Client: The target is a cytosolic protein from Staphylococcus, or possibly one domain of it: MFTTYKNINELENAYDEERKQLNDAFNQIDELRHQTRKKCEQMYDHFLYLKHKMNYSEDAMIRMTRIIESFDRETNQRIRHHEMKLEDYKDELRREYLKQSDRIEGDE

The starting nanobody, numbered sequentially along its chain, is: QVQLVESGGGLVQAGGTLKLSCAASGSISSFLRMAWYRQAPGKQRELVASIVDGFLISYADSVKGRFTISKDNAENTLYLRMNSLKPEDTAVYYCKASRIPRGRVEVYWGQGTQVTVSS

Predicted starting complex, target first:
């Protein structure tokens, strides 16, 4: 944190606030993964229904399955990228917390 | 160095609407976390709303369903739309932004804008 704290209680409160916000962001990332998986399953089930109804060829079903798999892979890669940024932020916050904690205890 | 400047505060009657703006002197797309805080007279500063990585949003329970946080990277501006305002929302509202250039956390605060809600 850029702010320098005067005592350990103020530091702990600020750190706890930031961690709660990060935990909520990680929970939203997990929910996004769940929703993406659910959407891919729904897309596949819909294509199976259409295969029977519209008499699609096996080649058409293979191409459609590859499209769904590519979407799943690309979306999970983007989600992982966001998650990595949050992990880096979490690590840097922890380092700043430890640095200030040591300063407060060492200076007193 | 980035400067954050809040605007859009003022006096409004209960039930009213305000839209706060936080203009940044640099690109806001580089900030991982942006947030609105408020501080009422005699109270501690409290988190109102947060947006992480541009889309991961959370709100304080006291404002859920009434307030909306958003950001516009093209305008370098963070917004807080406040609906159904109550006298309890009276406070100075602050913009906060944080980012992690390699090797450190950078945190910036605005100077605040006053919101007063009359009954």
């Amino acid at each position: 944190m850029f702010t320098t704290y005067k005592n350990i209680n103020e530091l702990e409160n600020a750190y706890d606030e930031e961690r709660k916000q990060l935990n909520d962001a990680f929970n939203q990332i997990d929910e996004l993964r769940h929703q993406t998986r659910k959407k891919c399953e729904q897309m596949y089930d819909h294509f199976l229904y259409l295969k029977h109804k519209m008499n699609y060829s096996e080649d058409a079903m293979i191409r459609m399955t590859r499209i769904i798999e590519s979407f799943d892979r690309e979306t999970n890669q983007r989600i992982r990228h966001h998650e990595m940024k949050l992990e880096d932020y979490k690590d840097e916050l922890r380092r700043e917390y430890l640095k200030q904690s040591d300063r407060i205890e060492g200076d007193e | 160095q980035v400067q954050l400047v809040e605007s859009g505060g003022g006096l409004v009657q209960a039930g009213g609407t305000l839209k706060l703006s936080c203009a940044a002197s640099g690109s806001i797309s580089s900030f991982l976390r942006m947030a609105w805080y408020r501080q009422a007279p005699g109270k501690q500063r409290e988190l109102v709303a947060s947006i992480v990585d541009g889309f991961l949003i959370s709100y304080a329970d006291s404002v859920k369903g009434r307030f909306t946080i958003s950001k516009d990277n093209a305008e370098n501006t963070l917004y807080l739309r406040m609906n159904s305002l109550k006298p309890e929302d009276t406070a100075v509202y602050y913009c906060k932004a944080s980012r992690i250039p390699r090797g450190r956390v950078e945190v910036y605060w605005g100077q605040g804008t006053q919101v007063t809600v009359s009954s």

Consultant: All structures and outcomes here are computed, and no experiment supports them.

Client: The first variant gives the binder leucine in place of Phe55, alanine in place of Ser58, leucine in place of Ser98 and serine in place of Ile100. How does it fare?

Consultant: It is a poorer predicted binder than the starting design, our reference. These positions supply hydrogen bonds to the target's Gln21 and Tyr89 and packing around its His82 and Glu92. The variant has no reliable pose, so no single loss can be blamed.

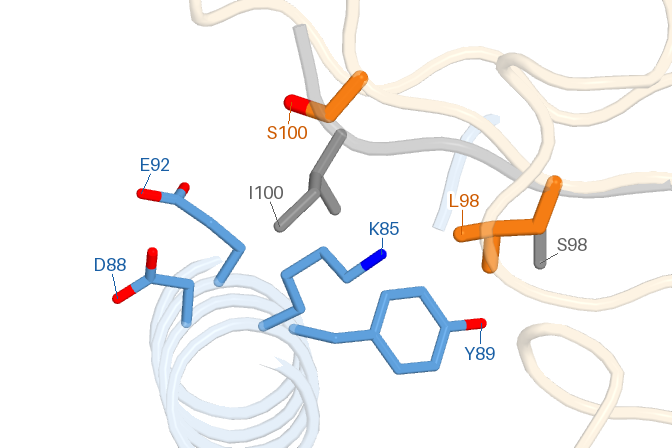
Serine in place of Ile100 and leucine in place of Ser98, overlaid on the reference pose near Tyr89 and Glu92, with old side chains gray, new ones orange and target residues blue. Each close-up shows one of several predicted models, with close polar atoms joined by dashes; some don't hold up in repeat predictions, and the text doesn't count them.

Client: What about histidine in place of Leu56, in CDR2?

Consultant: That is predicted to destabilize the complex. Leucine rests against the target's Ala25, Gln28 and Ile29, a largely nonpolar patch that probably suits a polar ring less well. Histidine's own contacts remain uncertain.

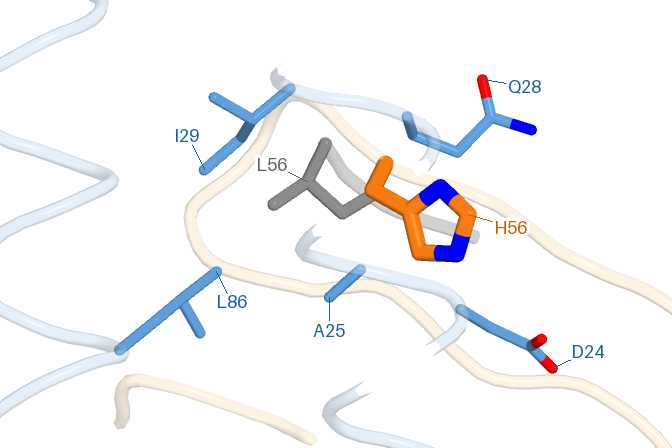
Histidine in place of Leu56, beside the target's Ala25, Gln28 and Ile29.

Client: And tyrosine in place of Leu56?

Consultant: It is expected to reduce affinity too, again without a trustworthy pose. Both rings fall short, suggesting that this patch prefers an aliphatic side chain.

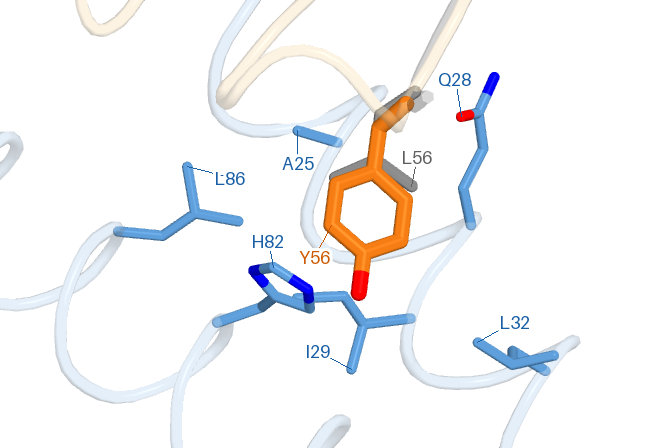
Tyrosine in place of Leu56, near the target's Ala25, Ile29 and His82.

Client: In CDR1, what does tyrosine in place of Arg33 do?

Consultant: Predicted affinity hardly changes, so the reference stays. Tyrosine keeps the packing on the target's Gln21 but gives up a salt bridge to Glu18. A new bridge from the binder's Arg45 to the target's Glu17 may compensate.

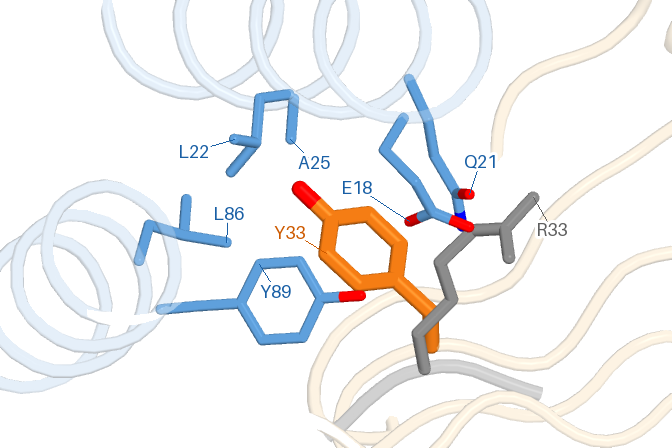
Tyrosine in place of Arg33, with the target's Glu18 and Gln21.

Client: Suppose we combine glycine in place of Leu32, asparagine in place of Ser50, threonine in place of Asp53 and aspartate in place of Ser58.

Consultant: The result is a poorer predicted binder, with no dependable pose. Glycine lacks a side chain to pack on the target's Tyr89, and threonine cannot keep the salt bridge to its Lys85. Either could matter, as could the other substitutions.

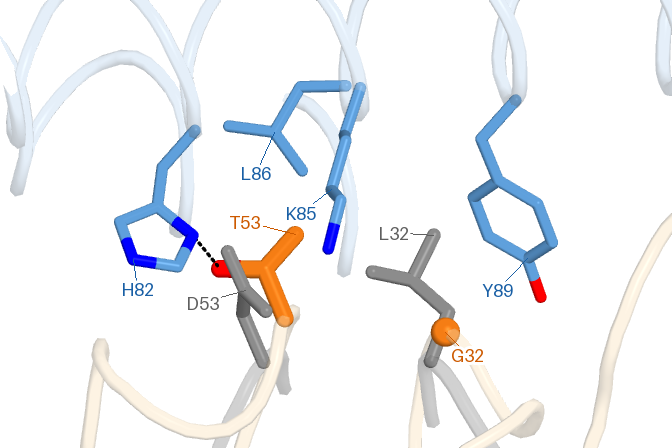
Threonine in place of Asp53 and glycine in place of Leu32, near the target's Lys85 and Tyr89.

Client: How about tyrosine in place of Arg33, proline in place of Phe55, histidine in place of Lys96 and leucine in place of Val107?

Consultant: Together they are predicted to destabilize the complex. The binder's Arg33 and Lys96 both pair with the target's Glu18, and losing both may be too much. Proline could also distort CDR2, but no clear pose emerges to settle it.

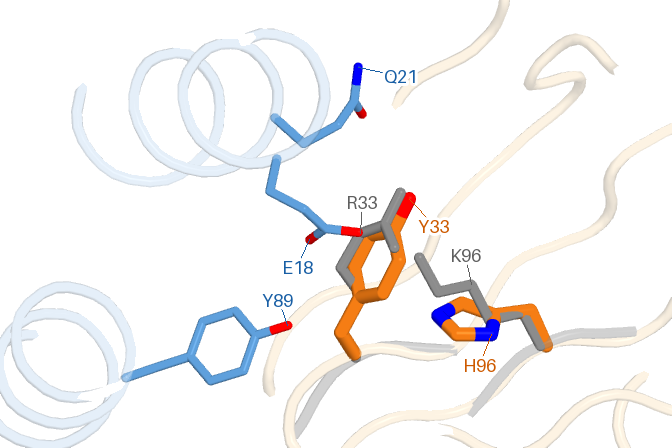
Tyrosine in place of Arg33 and histidine in place of Lys96, overlaid on the reference pose by the target's Glu18 and Gln21.

Client: Next is asparagine in place of Asp53, tyrosine in place of Ser58, threonine in place of Ile100 and isoleucine in place of Val105.

Consultant: Expected affinity is reduced, and the pose is uncertain. Asparagine removes the charge that pairs with the target's Lys85, while threonine offers less nonpolar surface to its Tyr89. Both are plausible causes, though neither is isolated.

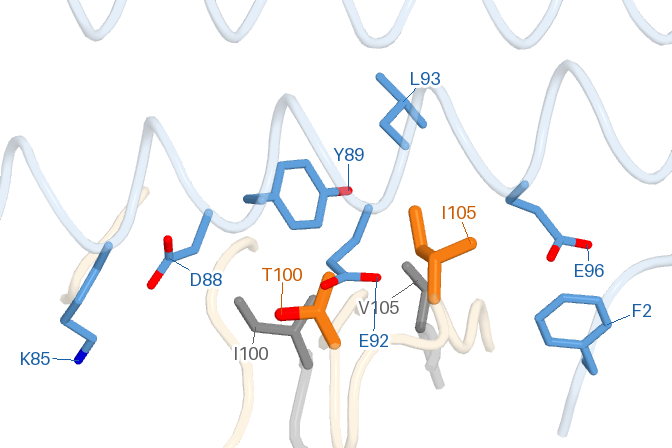
Isoleucine in place of Val105 and threonine in place of Ile100, near the target's Tyr89, Glu92 and Leu93.

Client: What happens with tyrosine in place of Arg104, in CDR3?

Consultant: It makes a poorer predicted binder that cannot be placed reliably. Arginine only grazes the target's Glu92, so contacts explain little, although its charge may help near that acidic surface.

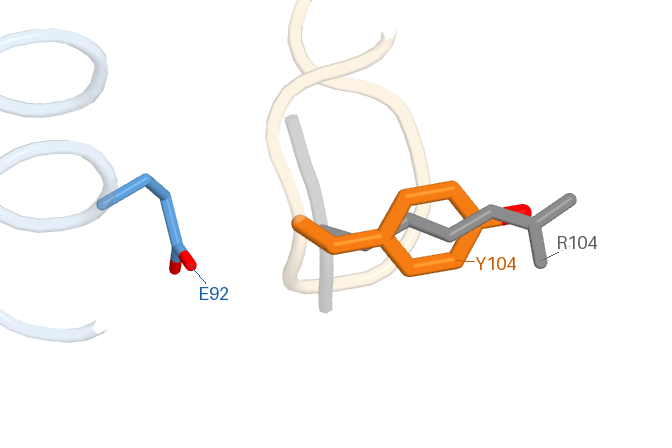
Tyrosine in place of Arg104, overlaid on the reference pose beside the target's Glu92.

Client: And aspartate in place of Ile57 with isoleucine in place of Val105?

Consultant: Predicted stability is about the same, and neither is kept. Position 57 bonds to the target's Gln28 through its backbone, which aspartate preserves. Isoleucine extends the packing from the target's Glu92 to Phe2 and Leu93, but the pair brings no net gain.

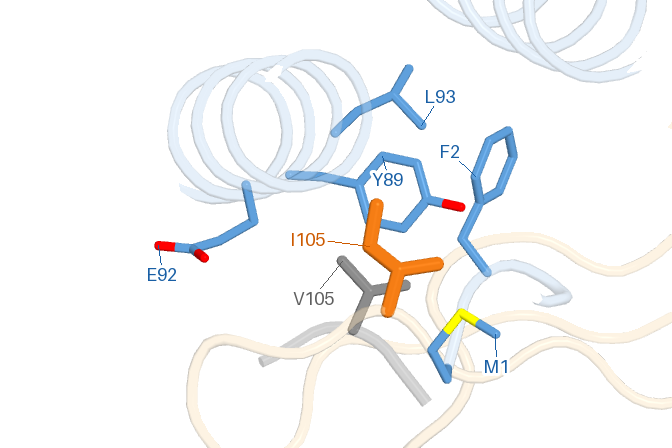
Isoleucine in place of Val105, among the target's Phe2, Glu92 and Leu93.

Client: What about phenylalanine in place of Val107?

Consultant: This is expected to enhance affinity, and it becomes the reference. Valine scarcely reaches the target's Met1 and Phe2, whereas the ring packs against its Thr3 and Glu18, probably filling unused space.

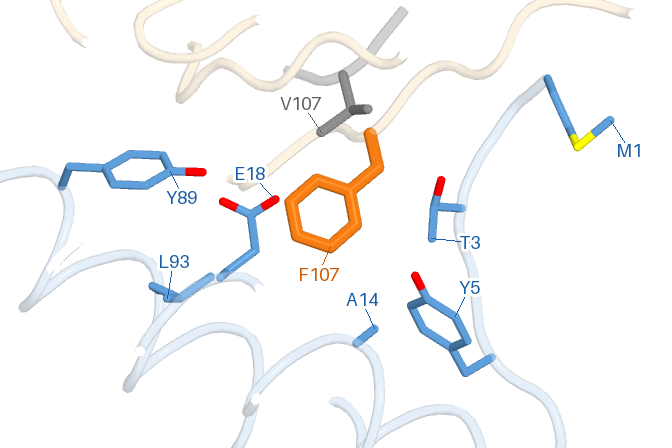
Phenylalanine in place of Val107, near the target's Thr3 and Glu18.

Client: Now take valine in place of Leu32, serine in place of Arg102, leucine in place of Glu106 and valine in place of Phe107.

Consultant: That is predicted to destabilize the complex severely, leaving no credible pose. It removes the new ring and shortens the side chain lying on the target's Leu86 and Tyr89. The binder's Arg102 and Glu106 have no lasting contacts to lose, but the blame cannot be divided.

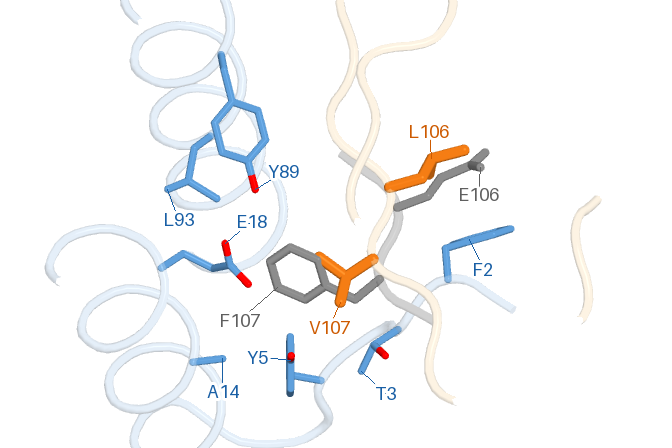
Valine in place of Phe107 and leucine in place of Glu106, near the target's Phe2 and Thr3.

Client: How does the binder do with leucine in place of Phe55, tyrosine in place of Leu56, aspartate in place of Ser58 and leucine in place of Gly103?

Consultant: It is a poorer predicted binder. Position 55 leaves the target's His82 for Ile29 and Leu32, and the tyrosine trades the target's Gln28 and Ile29 for Asp24. The new aspartate also lies near Asp24, where like charges may repel. Leucine at 103 adds packing on the target's Glu92, apparently too little to compensate.

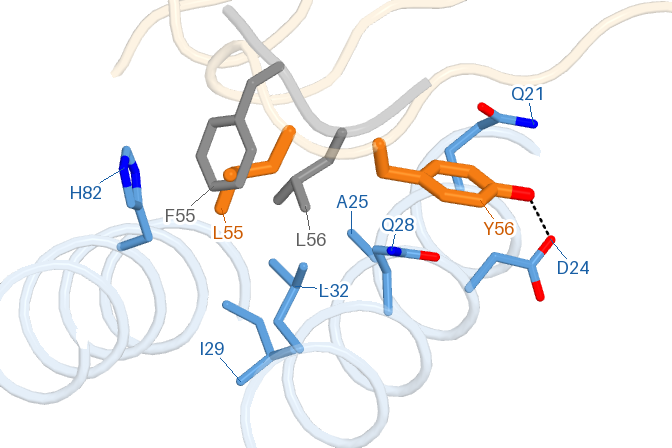
Tyrosine in place of Leu56 and leucine in place of Phe55, near the target's Asp24, Ile29 and His82.

Client: What does tryptophan in place of Val105 do?

Consultant: It is predicted to stabilize the complex and is carried forward. Valine touches the target's Glu92 and Leu93, while the indole spans Tyr5, Ala14, Tyr15, Glu18, Leu93 and Glu96. The backbone also bonds with the target's Thr3. Burying more surface between helices is a likely explanation.

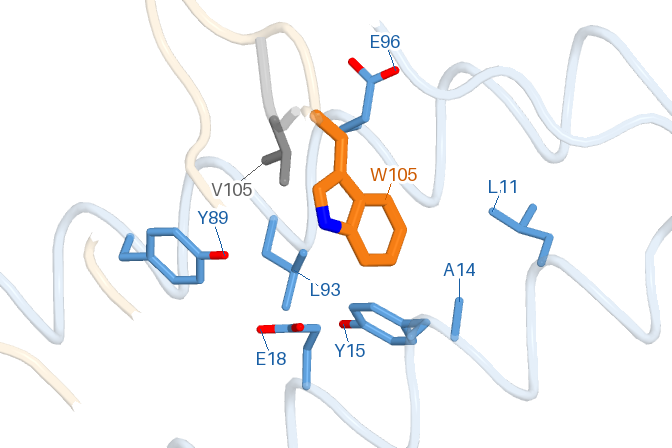
Tryptophan in place of Val105, among the target's Ala14, Tyr15, Leu93 and Glu96.

Client: And isoleucine in place of Val52?

Consultant: Expected affinity falls. Isoleucine reaches beyond the target's Ala25 to Gln21 and Leu22, but the binder's Leu32 loses contact with the target's Leu86. The extra bulk may disturb an already snug fit.

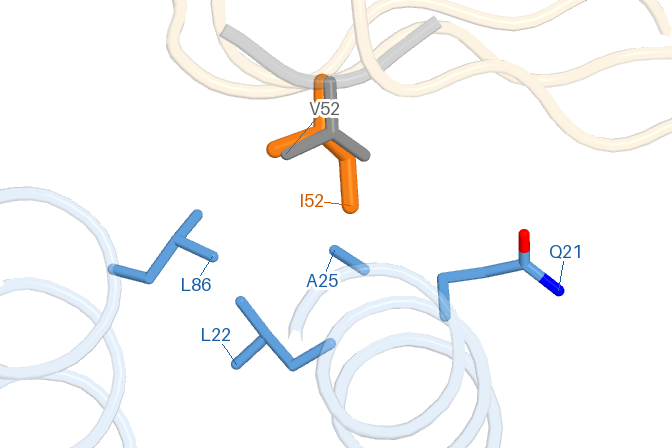
Isoleucine in place of Val52, beside the target's Gln21, Leu22 and Ala25.

Client: What about phenylalanine in place of Leu32 with threonine in place of Arg33?

Consultant: The pair gives a better predicted binder, our new reference. Phenylalanine adds the target's Lys85 to the packing on Leu86 and Tyr89. Threonine replaces the salt bridge with hydrogen bonds to the target's Glu18 and Gln21, and the binder's Arg45 pairs with the target's Glu17. Some CDR2 hydrogen bonds disappear, and neither substitution can take sole credit.

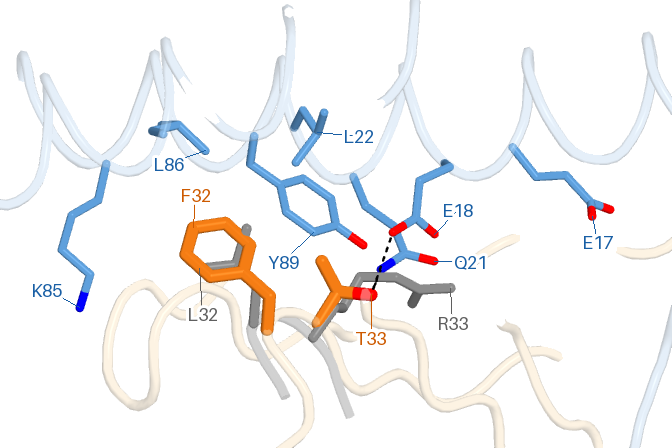
Threonine in place of Arg33 and phenylalanine in place of Leu32, near the target's Glu18, Gln21 and Tyr89.

Client: Then consider leucine in place of Met34, arginine in place of Pro101, leucine in place of Glu106 and valine in place of Phe107.

Consultant: These are expected to enhance affinity, and all are kept. Leu106 packs on the target's Phe2, and Val107 exchanges ring packing for backbone hydrogen bonds with the target's Thr3. Positions 34 and 101 make little or no contact. The same substitutions at 106 and 107 appear in the severely destabilized variant, so their surroundings seem to matter.

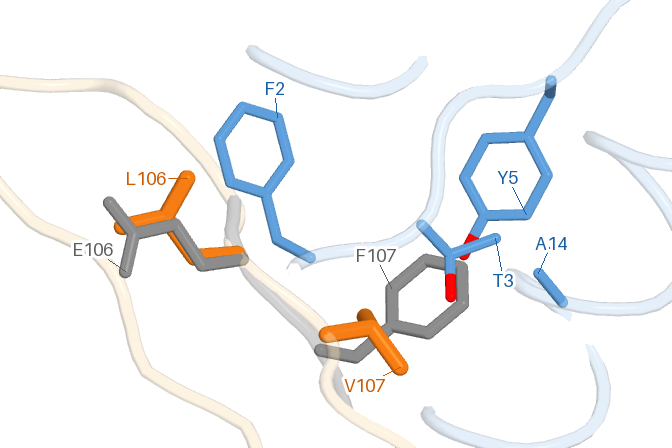
Valine in place of Phe107 and leucine in place of Glu106, with the target's Phe2, Thr3 and Tyr5.

Client: How about arginine in place of Phe55?

Consultant: Predicted affinity stays about level, so phenylalanine remains. Arginine loses the target's Leu32 but still packs on its His82, suggesting that a long side chain can stand in for the ring.

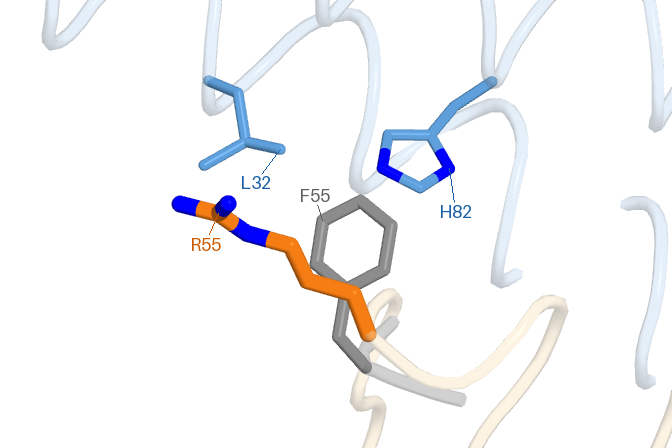
Arginine in place of Phe55, near the target's Leu32 and His82.

Client: And leucine in place of Lys96?

Consultant: The complex is predicted to be destabilized. Lysine forms a salt bridge with the target's Glu18 and a hydrogen bond with its Gln21, while leucine makes no lasting contact. The binder's Thr33 and Trp105 gain hydrogen bonds to Glu18, but these seem a poor substitute for the charge.

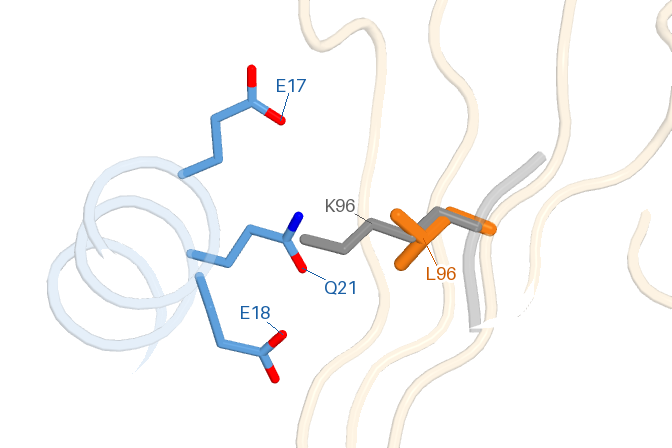
Leucine in place of Lys96, by the target's Glu17, Glu18 and Gln21.

Client: What about valine in place of Trp105?

Consultant: There is little change in predicted affinity, and the reference keeps tryptophan. Valine retains the target's Leu93 and Glu96 but loses Ala14, Tyr15 and Glu18. A new salt bridge from the binder's Arg104 to the target's Glu96 may offset that, so the ring's earlier advantage appears to depend on context.

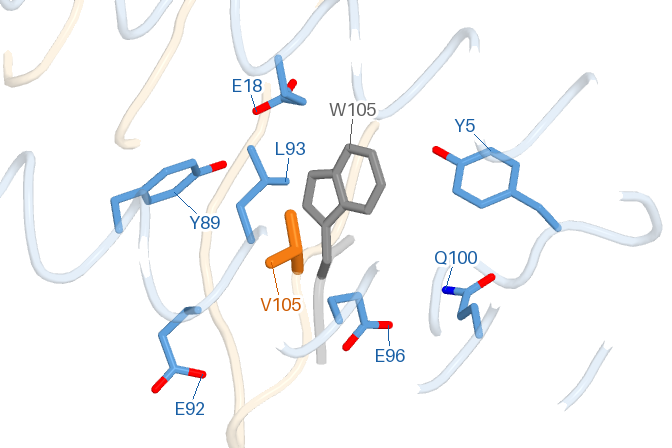
Valine in place of Trp105, near the target's Glu18, Leu93 and Glu96.

Client: Which design is best overall?

Consultant: The one carrying Phe32, Thr33, Leu34, Arg101, Trp105 and Leu106, with position 107 back to valine. It is a far better predicted binder than the start, with a confidently modelled interface: QVQLVESGGGLVQAGGTLKLSCAASGSISSFFTLAWYRQAPGKQRELVASIVDGFLISYADSVKGRFTISKDNAENTLYLRMNSLKPEDTAVYYCKASRIRRGRWLVYWGQGTQVTVSS

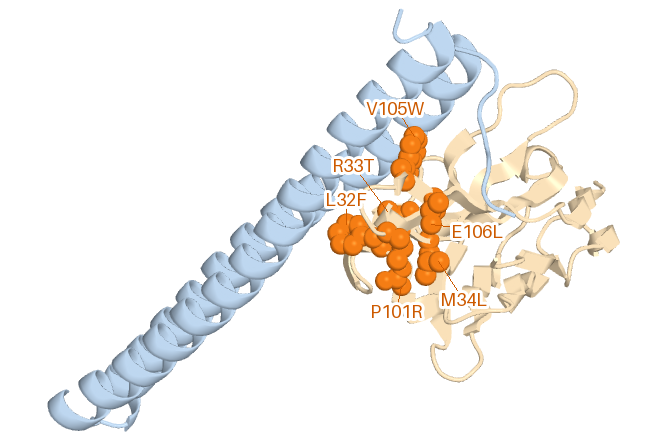
The final complex, with the target pale blue, the binder pale orange and side chains that differ from the start as orange spheres.

Client: So what does this target want from a binder?

Consultant: The predictions favor nonpolar packing along its helices, supported by complementary charges. In the binder, that means leucine at 56 against the target's Ala25 and Ile29, a compact valine at 52, and sizeable hydrophobic residues at 32 and 100 around the target's Tyr89. Lysine at 96 pairs with the target's Glu18, while Arg45 and Asp53 meet its Glu17 and Lys85, though those last two are never changed alone.

CDR3 does well reaching the target's N-terminus, with leucine at 106 and backbone hydrogen bonds at 107. Tryptophan at 105 can help but is replaceable in the final design, and positions 33 and 55 allow some variety. The predictions argue against histidine or tyrosine at 56, extra bulk at 52, leucine at 96, tyrosine at 104 and, more tentatively, an acidic residue at 58 beside the target's Asp24.